The target is a bacterial multi-ubiquitin domain-containing protein.

Target sequence: MSENRENPGHHDHDEDHEKTRTIVVNGREKEVSQKEISFNEVVILAFGSAPGGDNIIFTVTYKRGHGDKPEGTLVEGDSVKIKDGMIFNVTRTDKS

Starting minibinder sequence: SRLRFLRESEAIFRFFDRNFVFSERNFARVRELAGEAYLAVRRGDERRIRRVLREVMRLAGVDDSNLEEFYEYFMRWVRRRQ

Predicted complex (target, then binder):
Amino acid sequence: MSENRENPGHHDHDEDHEKTRTIVVNGREKEVSQKEISFNEVVILAFGSAPGGDNIIFTVTYKRGHGDKPEGTLVEGDSVKIKDGMIFNVTRTDKS
Amino acid sequence: SRLRFLRESEAIFRFFDRNFVFSERNFARVRELAGEAYLAVRRGDERRIRRVLREVMRLAGVDDSNLEEFYEYFMRWVRRRQ
């Protein structure tokens, strides 16, 4: 319950006037400055782009999220609040 | 010993769980892989460590193109624990 304070001092630095947050996307740490992140933004962080094709489906799941929704699925068209240490998986599925 | 194996396997499982989202149906397999990783680390078997980490990534449903980056991150965390 009180585990959300794991790195209390890291993100409080005032040098930039904007907070940065460290999240994990597909096992890679990413520094981000936005307070919310969209489905498309997470896909781009995972793969560098969201390559087209009617048969490519991305699934975004997360955990250690903010507040009342600490985990779930982020669907296309939606965004979620970011918290330090938030974890995202992006799965690419090729459907015929 | 069995106690050390269980303790270190749990620590590795938590490391995997802090880096990926797993379906609950995969937790038992990920715990097995954590134990395999512990034994491979003890033996210095780098190929087996990589093989375990690749399977962890597959169970998370993520591309293994960053396997070497994750391997280096995992080994850095392991060395910090010694």

All structures and binding effects described here are computed predictions, not measurements.

## Trial 1: Positions 20, 21 and 63

The F20Y+V21F+D63S variant, modelled with the target, appears to bind more weakly than the starting design. These loop replacements add a hydroxyl, enlarge a hydrophobic side chain and remove a negative charge. Neither design docks reliably, so contacts cannot explain the difference. The starting design remains the current lead.

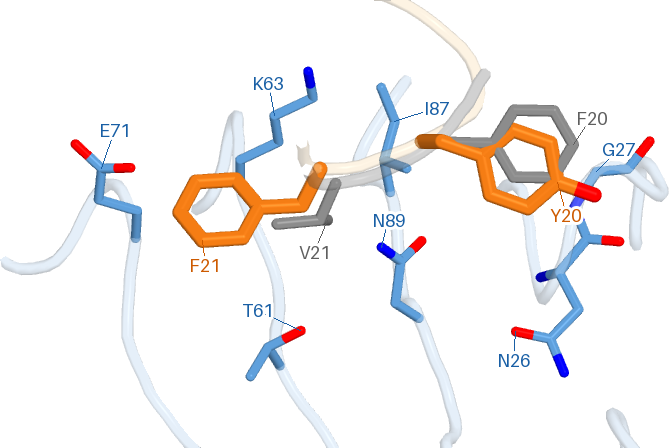
V21F and F20Y near target Asn26, Lys63 and Ile87, with old side chains gray, new ones orange and target residues blue. In every panel, a dashed line is a polar contact in that particular model; the text goes by what most predictions agree on, which may be fewer bonds.

## Trial 2: Position 19

With N19W, affinity for the target is expected to increase. The binder now adopts a credible pose, with Trp19 in helix 1 resting against target Val24, Gly27 and Glu29. The broad indole probably buries surface that a small, polar asparagine cannot cover. This variant becomes the current lead.

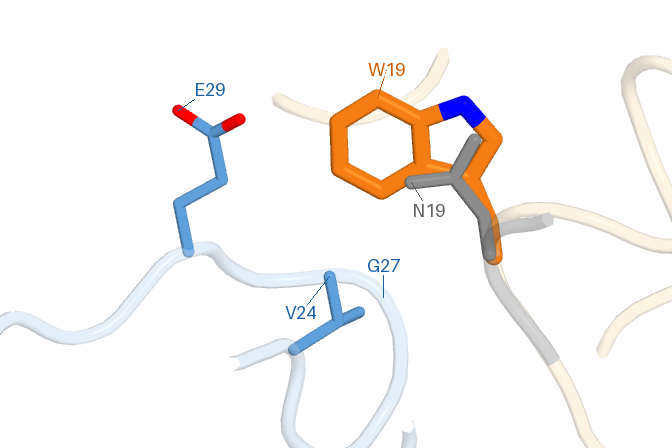
N19W beside target Val24, Gly27 and Glu29.

## Trial 3: Positions 17, 20 and 21

D17Q+F20S+V21Q greatly weakens predicted affinity. In the current lead, Asp17 forms a salt bridge with target Lys63, Phe20 lies against target Asn26 and Gly27, and Val21 nestles among target Thr61, Tyr62, Lys63, Ile87 and Asn89. Neutral polar replacements give up both charge and hydrophobic surface, which may explain why no dependable pose remains.

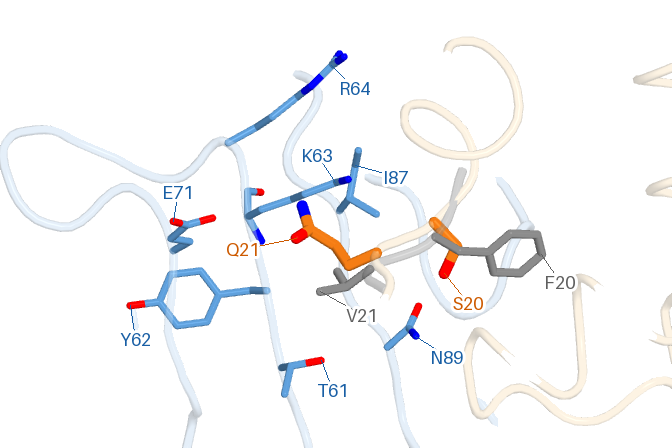
V21Q and F20S, overlaid on the current lead's pose, near target Tyr62, Lys63 and Ile87.

## Trial 4: Positions 19, 21 and 66

Modelling makes W19N+V21N+N66W look like a much weaker binder, with no clear placement. It removes the helpful indole and makes position 21 polar. It also puts a bulky ring in place of loop residue Asn66, which hydrogen-bonds to the backbone of target Asn26 and leans on target Arg28. Any of these could contribute.

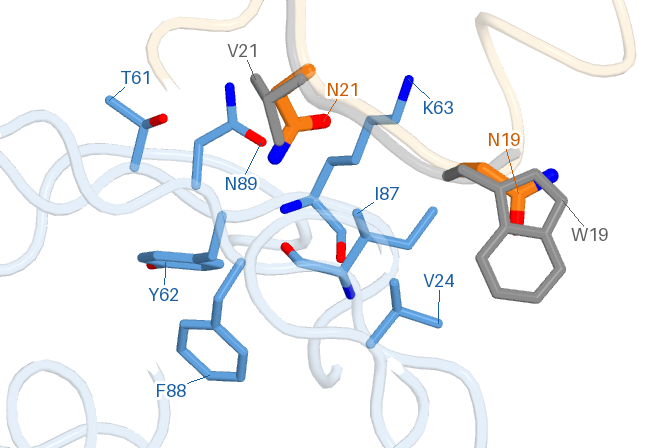
V21N and W19N, superimposed on the current lead's pose, near target Val24, Tyr62 and Ile87.

## Trial 5: Positions 18, 20 and 63

Given R18L+F20M+D63A, computed affinity falls sharply. Binder Arg18 only grazes target Arg64 and Ile87, so the likelier costs are losing the Phe20 ring and the salt bridge from Asp63 to target Arg92. The variant's pose is uncertain, and the effects cannot be separated.

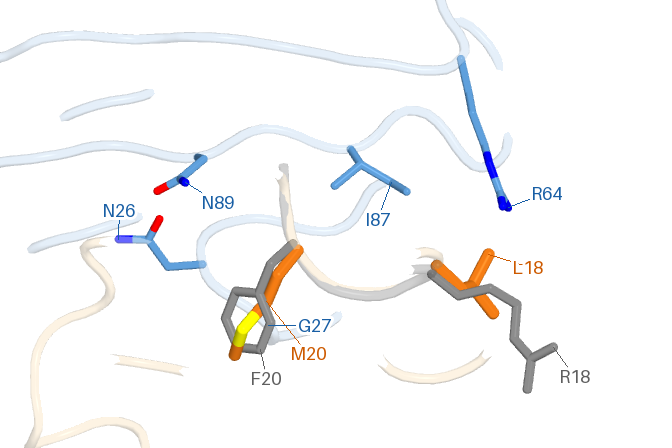
F20M and R18L near target Asn26, Gly27, Arg64 and Ile87.

## Trial 6: Positions 61, 63 and 66

G61M+D63Y+N66T is predicted to cut affinity substantially, and no longer docks convincingly. Binder Gly61 makes a backbone hydrogen bond to target Thr91, perhaps through a loop shape that methionine disfavors. Tyrosine cannot form the salt bridge to target Arg92, and threonine may be too short to reach the backbone of target Asn26.

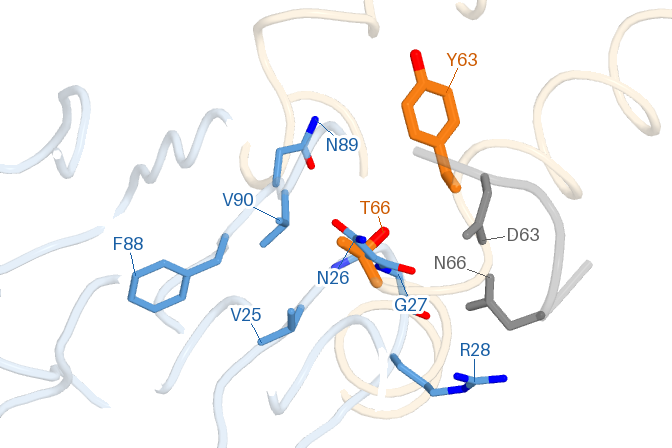
N66T and D63Y, laid onto the current lead's pose, near target Asn26, Arg28 and Asn89.

## Trial 7: Positions 63, 66 and 70

The modelled D63L+N66S+F70V variant seems a far weaker binder and has no settled orientation. Phe70, in helix 4, merely brushes target Gly27. More plausibly, the damage comes from leucine, which resembles Asp63 in shape but lacks its charge, and serine, which lacks the amide of Asn66.

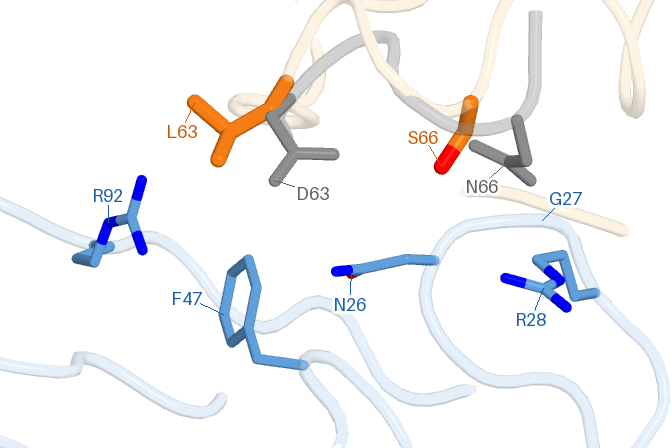
N66S and D63L near target Asn26, Arg28, Phe47 and Arg92.

## Trial 8: Positions 17, 61 and 65

With D17E+G61N+S65E, affinity is expected to drop steeply. Glutamate keeps the charge that pairs Asp17 with target Lys63 but changes its reach, while asparagine may restrict the loop at Gly61. Binder Ser65 has only glancing contact with target Arg28. Without a trustworthy new pose, the cause stays unresolved.

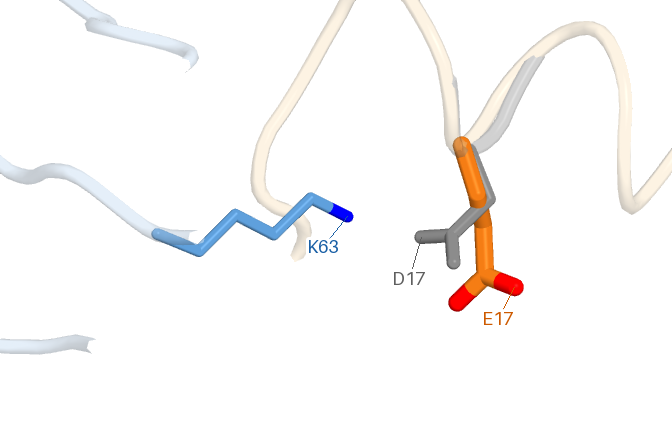
D17E, overlaid on the current lead's pose, beside target Lys63.

## Trial 9: Positions 19, 60 and 69

W19H+A60F+E69Q markedly lowers computed affinity and leaves the docking uncertain. Histidine offers less surface than Trp19. Phenylalanine may crowd helix 3, where Ala60 makes a backbone hydrogen bond to target Asn89. In helix 4, glutamine removes the charge that links Glu69 to target Arg28.

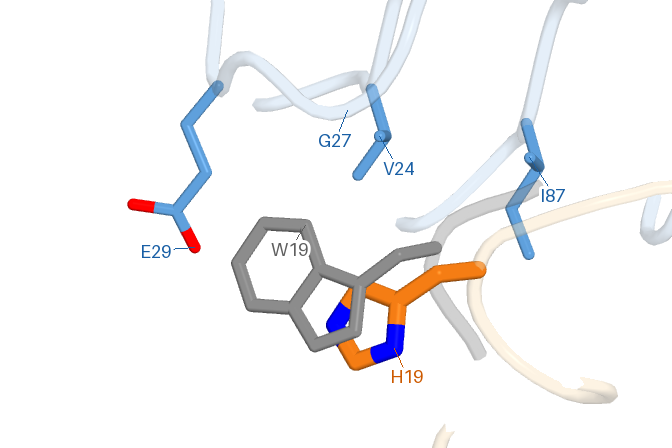
W19H, placed on the current lead's pose, near target Val24, Gly27 and Glu29.

## Trial 10: Position 62

The V62G variant, modelled with the target, appears to bind more weakly. Binder Val62 sits in a loop against target Asn26, and removing this side chain alone is enough to make the pose unreliable. Glycine probably sacrifices packing and loosens a loop whose neighboring residues also hold the target.

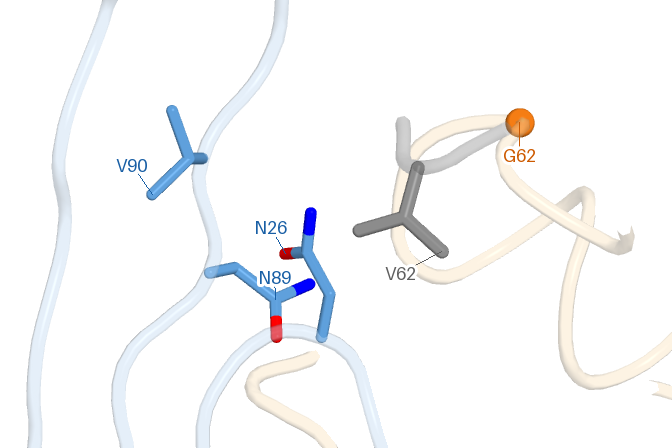
V62G near target Asn26, Asn89 and Val90.

## Trial 11: Positions 17, 20 and 66

After D17M+F20L+N66Y, predicted affinity is much lower, and no convincing complex emerges. Methionine cannot form the salt bridge to target Lys63, leucine lacks the flat ring that covers target Asn26 and Gly27, and tyrosine is unlikely to reproduce the hydrogen bond of Asn66. Hydrophobic bulk seems a poor substitute for these specific fits.

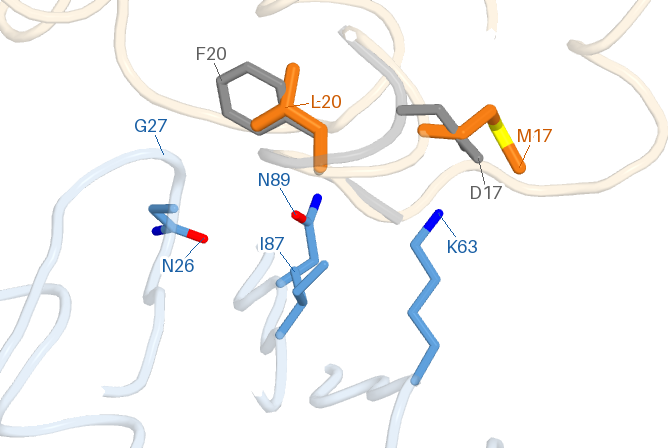
F20L and D17M near target Asn26, Gly27 and Lys63.

## Trial 12: Positions 18, 21 and 63

R18E+V21I+D63E improves predicted affinity and joins N19W in the current lead. Ile21 keeps valine's packing partners and its backbone hydrogen bond to target Asn89, and the extra carbon may fill the site better. The longer Glu63 retains the salt bridge to target Arg92 and also reaches target Phe47.

Glu18 only skims target Val24, Arg64 and Ile87, though an acid may suit the nearby Arg64 better than another arginine does. No single replacement can take the credit, but note that two of them extend a side chain while preserving its chemistry.

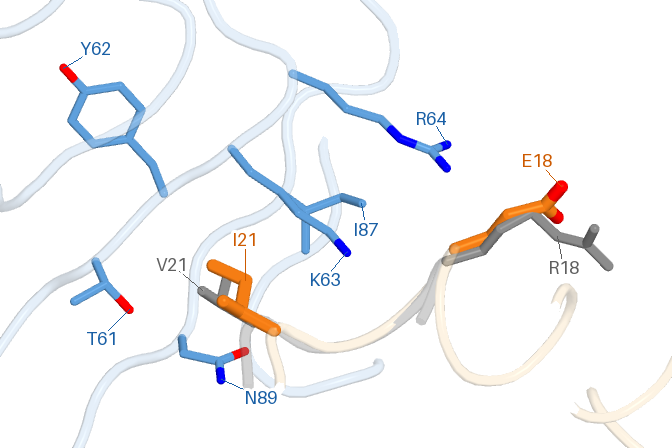
V21I and R18E near target Tyr62, Lys63, Arg64 and Ile87.

## Trial 13: Positions 20, 21 and 69

In the model, F20Y+I21G+E69S looks far weaker than the current lead and lacks a reliable pose. Glycine strips away the hydrophobic side chain that Ile21 sets against the target's strands, and serine forfeits the salt bridge to target Arg28. The effect of the hydroxyl on Tyr20 is not isolated, here or in the first trial.

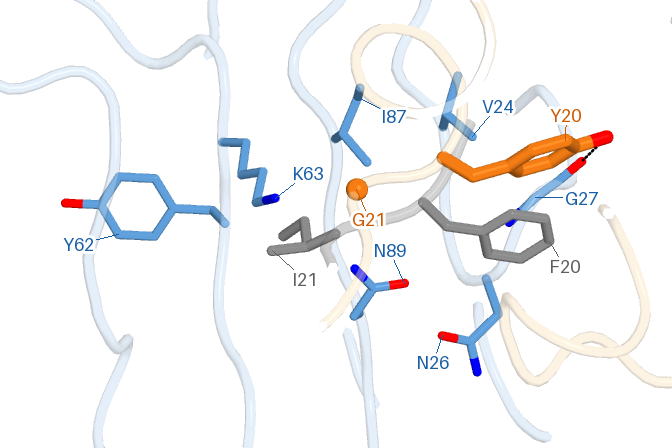
I21G and F20Y near target Asn26, Tyr62, Ile87 and Asn89.

## Trial 14: Positions 17, 19 and 63

With D17S+W19Q+E63Q, affinity is expected to decrease greatly. The binder loses the acids that pair with target Lys63 and Arg92, along with the indole that now spans target Val24, Gly27, Arg28 and Glu29. Its placement becomes doubtful, suggesting that neutral polar groups cannot cover all these roles.

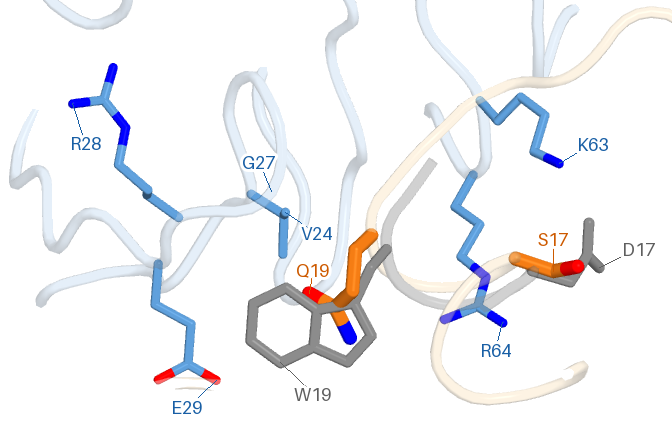
W19Q and D17S near target Val24, Gly27, Glu29 and Lys63.

## Trial 15: Positions 21, 62 and 63

I21G+V62G+E63D severely reduces computed affinity, leaving no well-defined pose. Aspartate at position 63 already supported docking in an earlier lead, so suspicion falls mainly on the glycines. They remove the packing of both Ile21 and Val62, the latter now touching target Asn26 and Asn89.

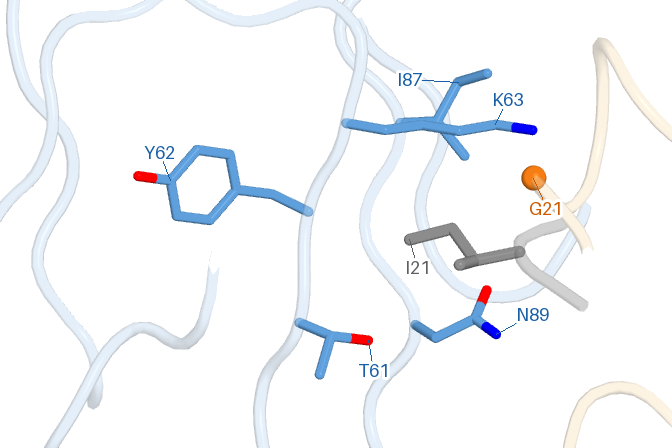
I21G, overlaid on the current lead's pose, near target Thr61, Tyr62, Lys63, Ile87 and Asn89.

## Trial 16: Positions 2, 12 and 73

The R2Y+I12T+Y73R variant, modelled with the target, appears to bind much more strongly and becomes the current lead. In helix 4, Tyr73 hardly reaches target Glu29, whereas the long, flexible Arg73 donates a hydrogen bond to the backbone of target Gly27. That bond is a plausible source of the gain. Positions 2 and 12, in helix 1, make no lasting target contact before or after, but indirect effects cannot be excluded.

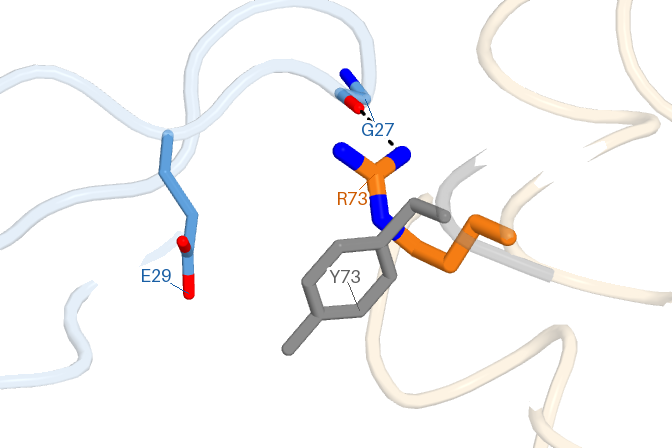
Y73R beside target Gly27 and Glu29.

## The resulting design

The best design overall carries R2Y+I12T+R18E+N19W+V21I+D63E+Y73R. It has a confidently modelled interface and is predicted to bind far better than the starting design.

Final sequence: SYLRFLRESEATFRFFDEWFIFSERNFARVRELAGEAYLAVRRGDERRIRRVLREVMRLAGVEDSNLEEFYERFMRWVRRRQ

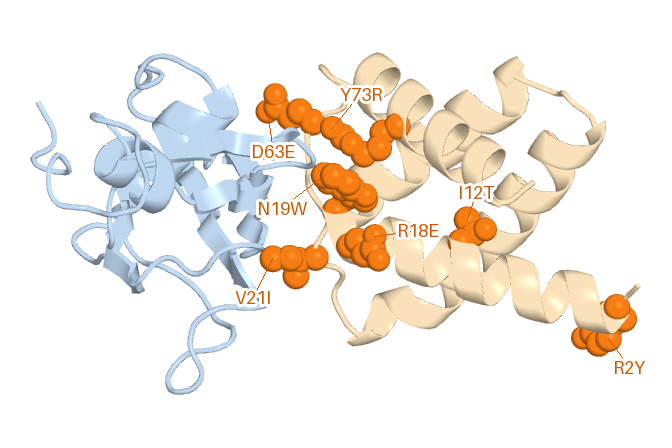
The final complex, with the target pale blue, the binder pale orange and side chains that differ from the start as orange spheres.

## What this target wants

The predictions favor a hydrophobic run on the binder: a large aromatic at 19 over target Val24, Gly27 and Glu29, phenylalanine at 20, and a branched aliphatic at 21 against the target's strands. Valine at 62 adds packing on target Asn26 and Asn89. Only Trp19 and Val62 are supported by single replacements.

Around these, the models favor acids at binder positions 17, 63 and 69, facing target Lys63, Arg92 and Arg28 respectively. Binder Asn66 and Arg73 supply hydrogen bonds to the backbone of target Asn26 and Gly27, while the small Ala60 and Gly61 make backbone hydrogen bonds to target Asn89 and Thr91.

The predictions disfavor variants that shrink the hydrophobic anchors or make them polar, neutralize the acids, enlarge positions 60 and 61, or replace Asn66. They favor keeping that chemistry while extending side chains toward nearby target surface.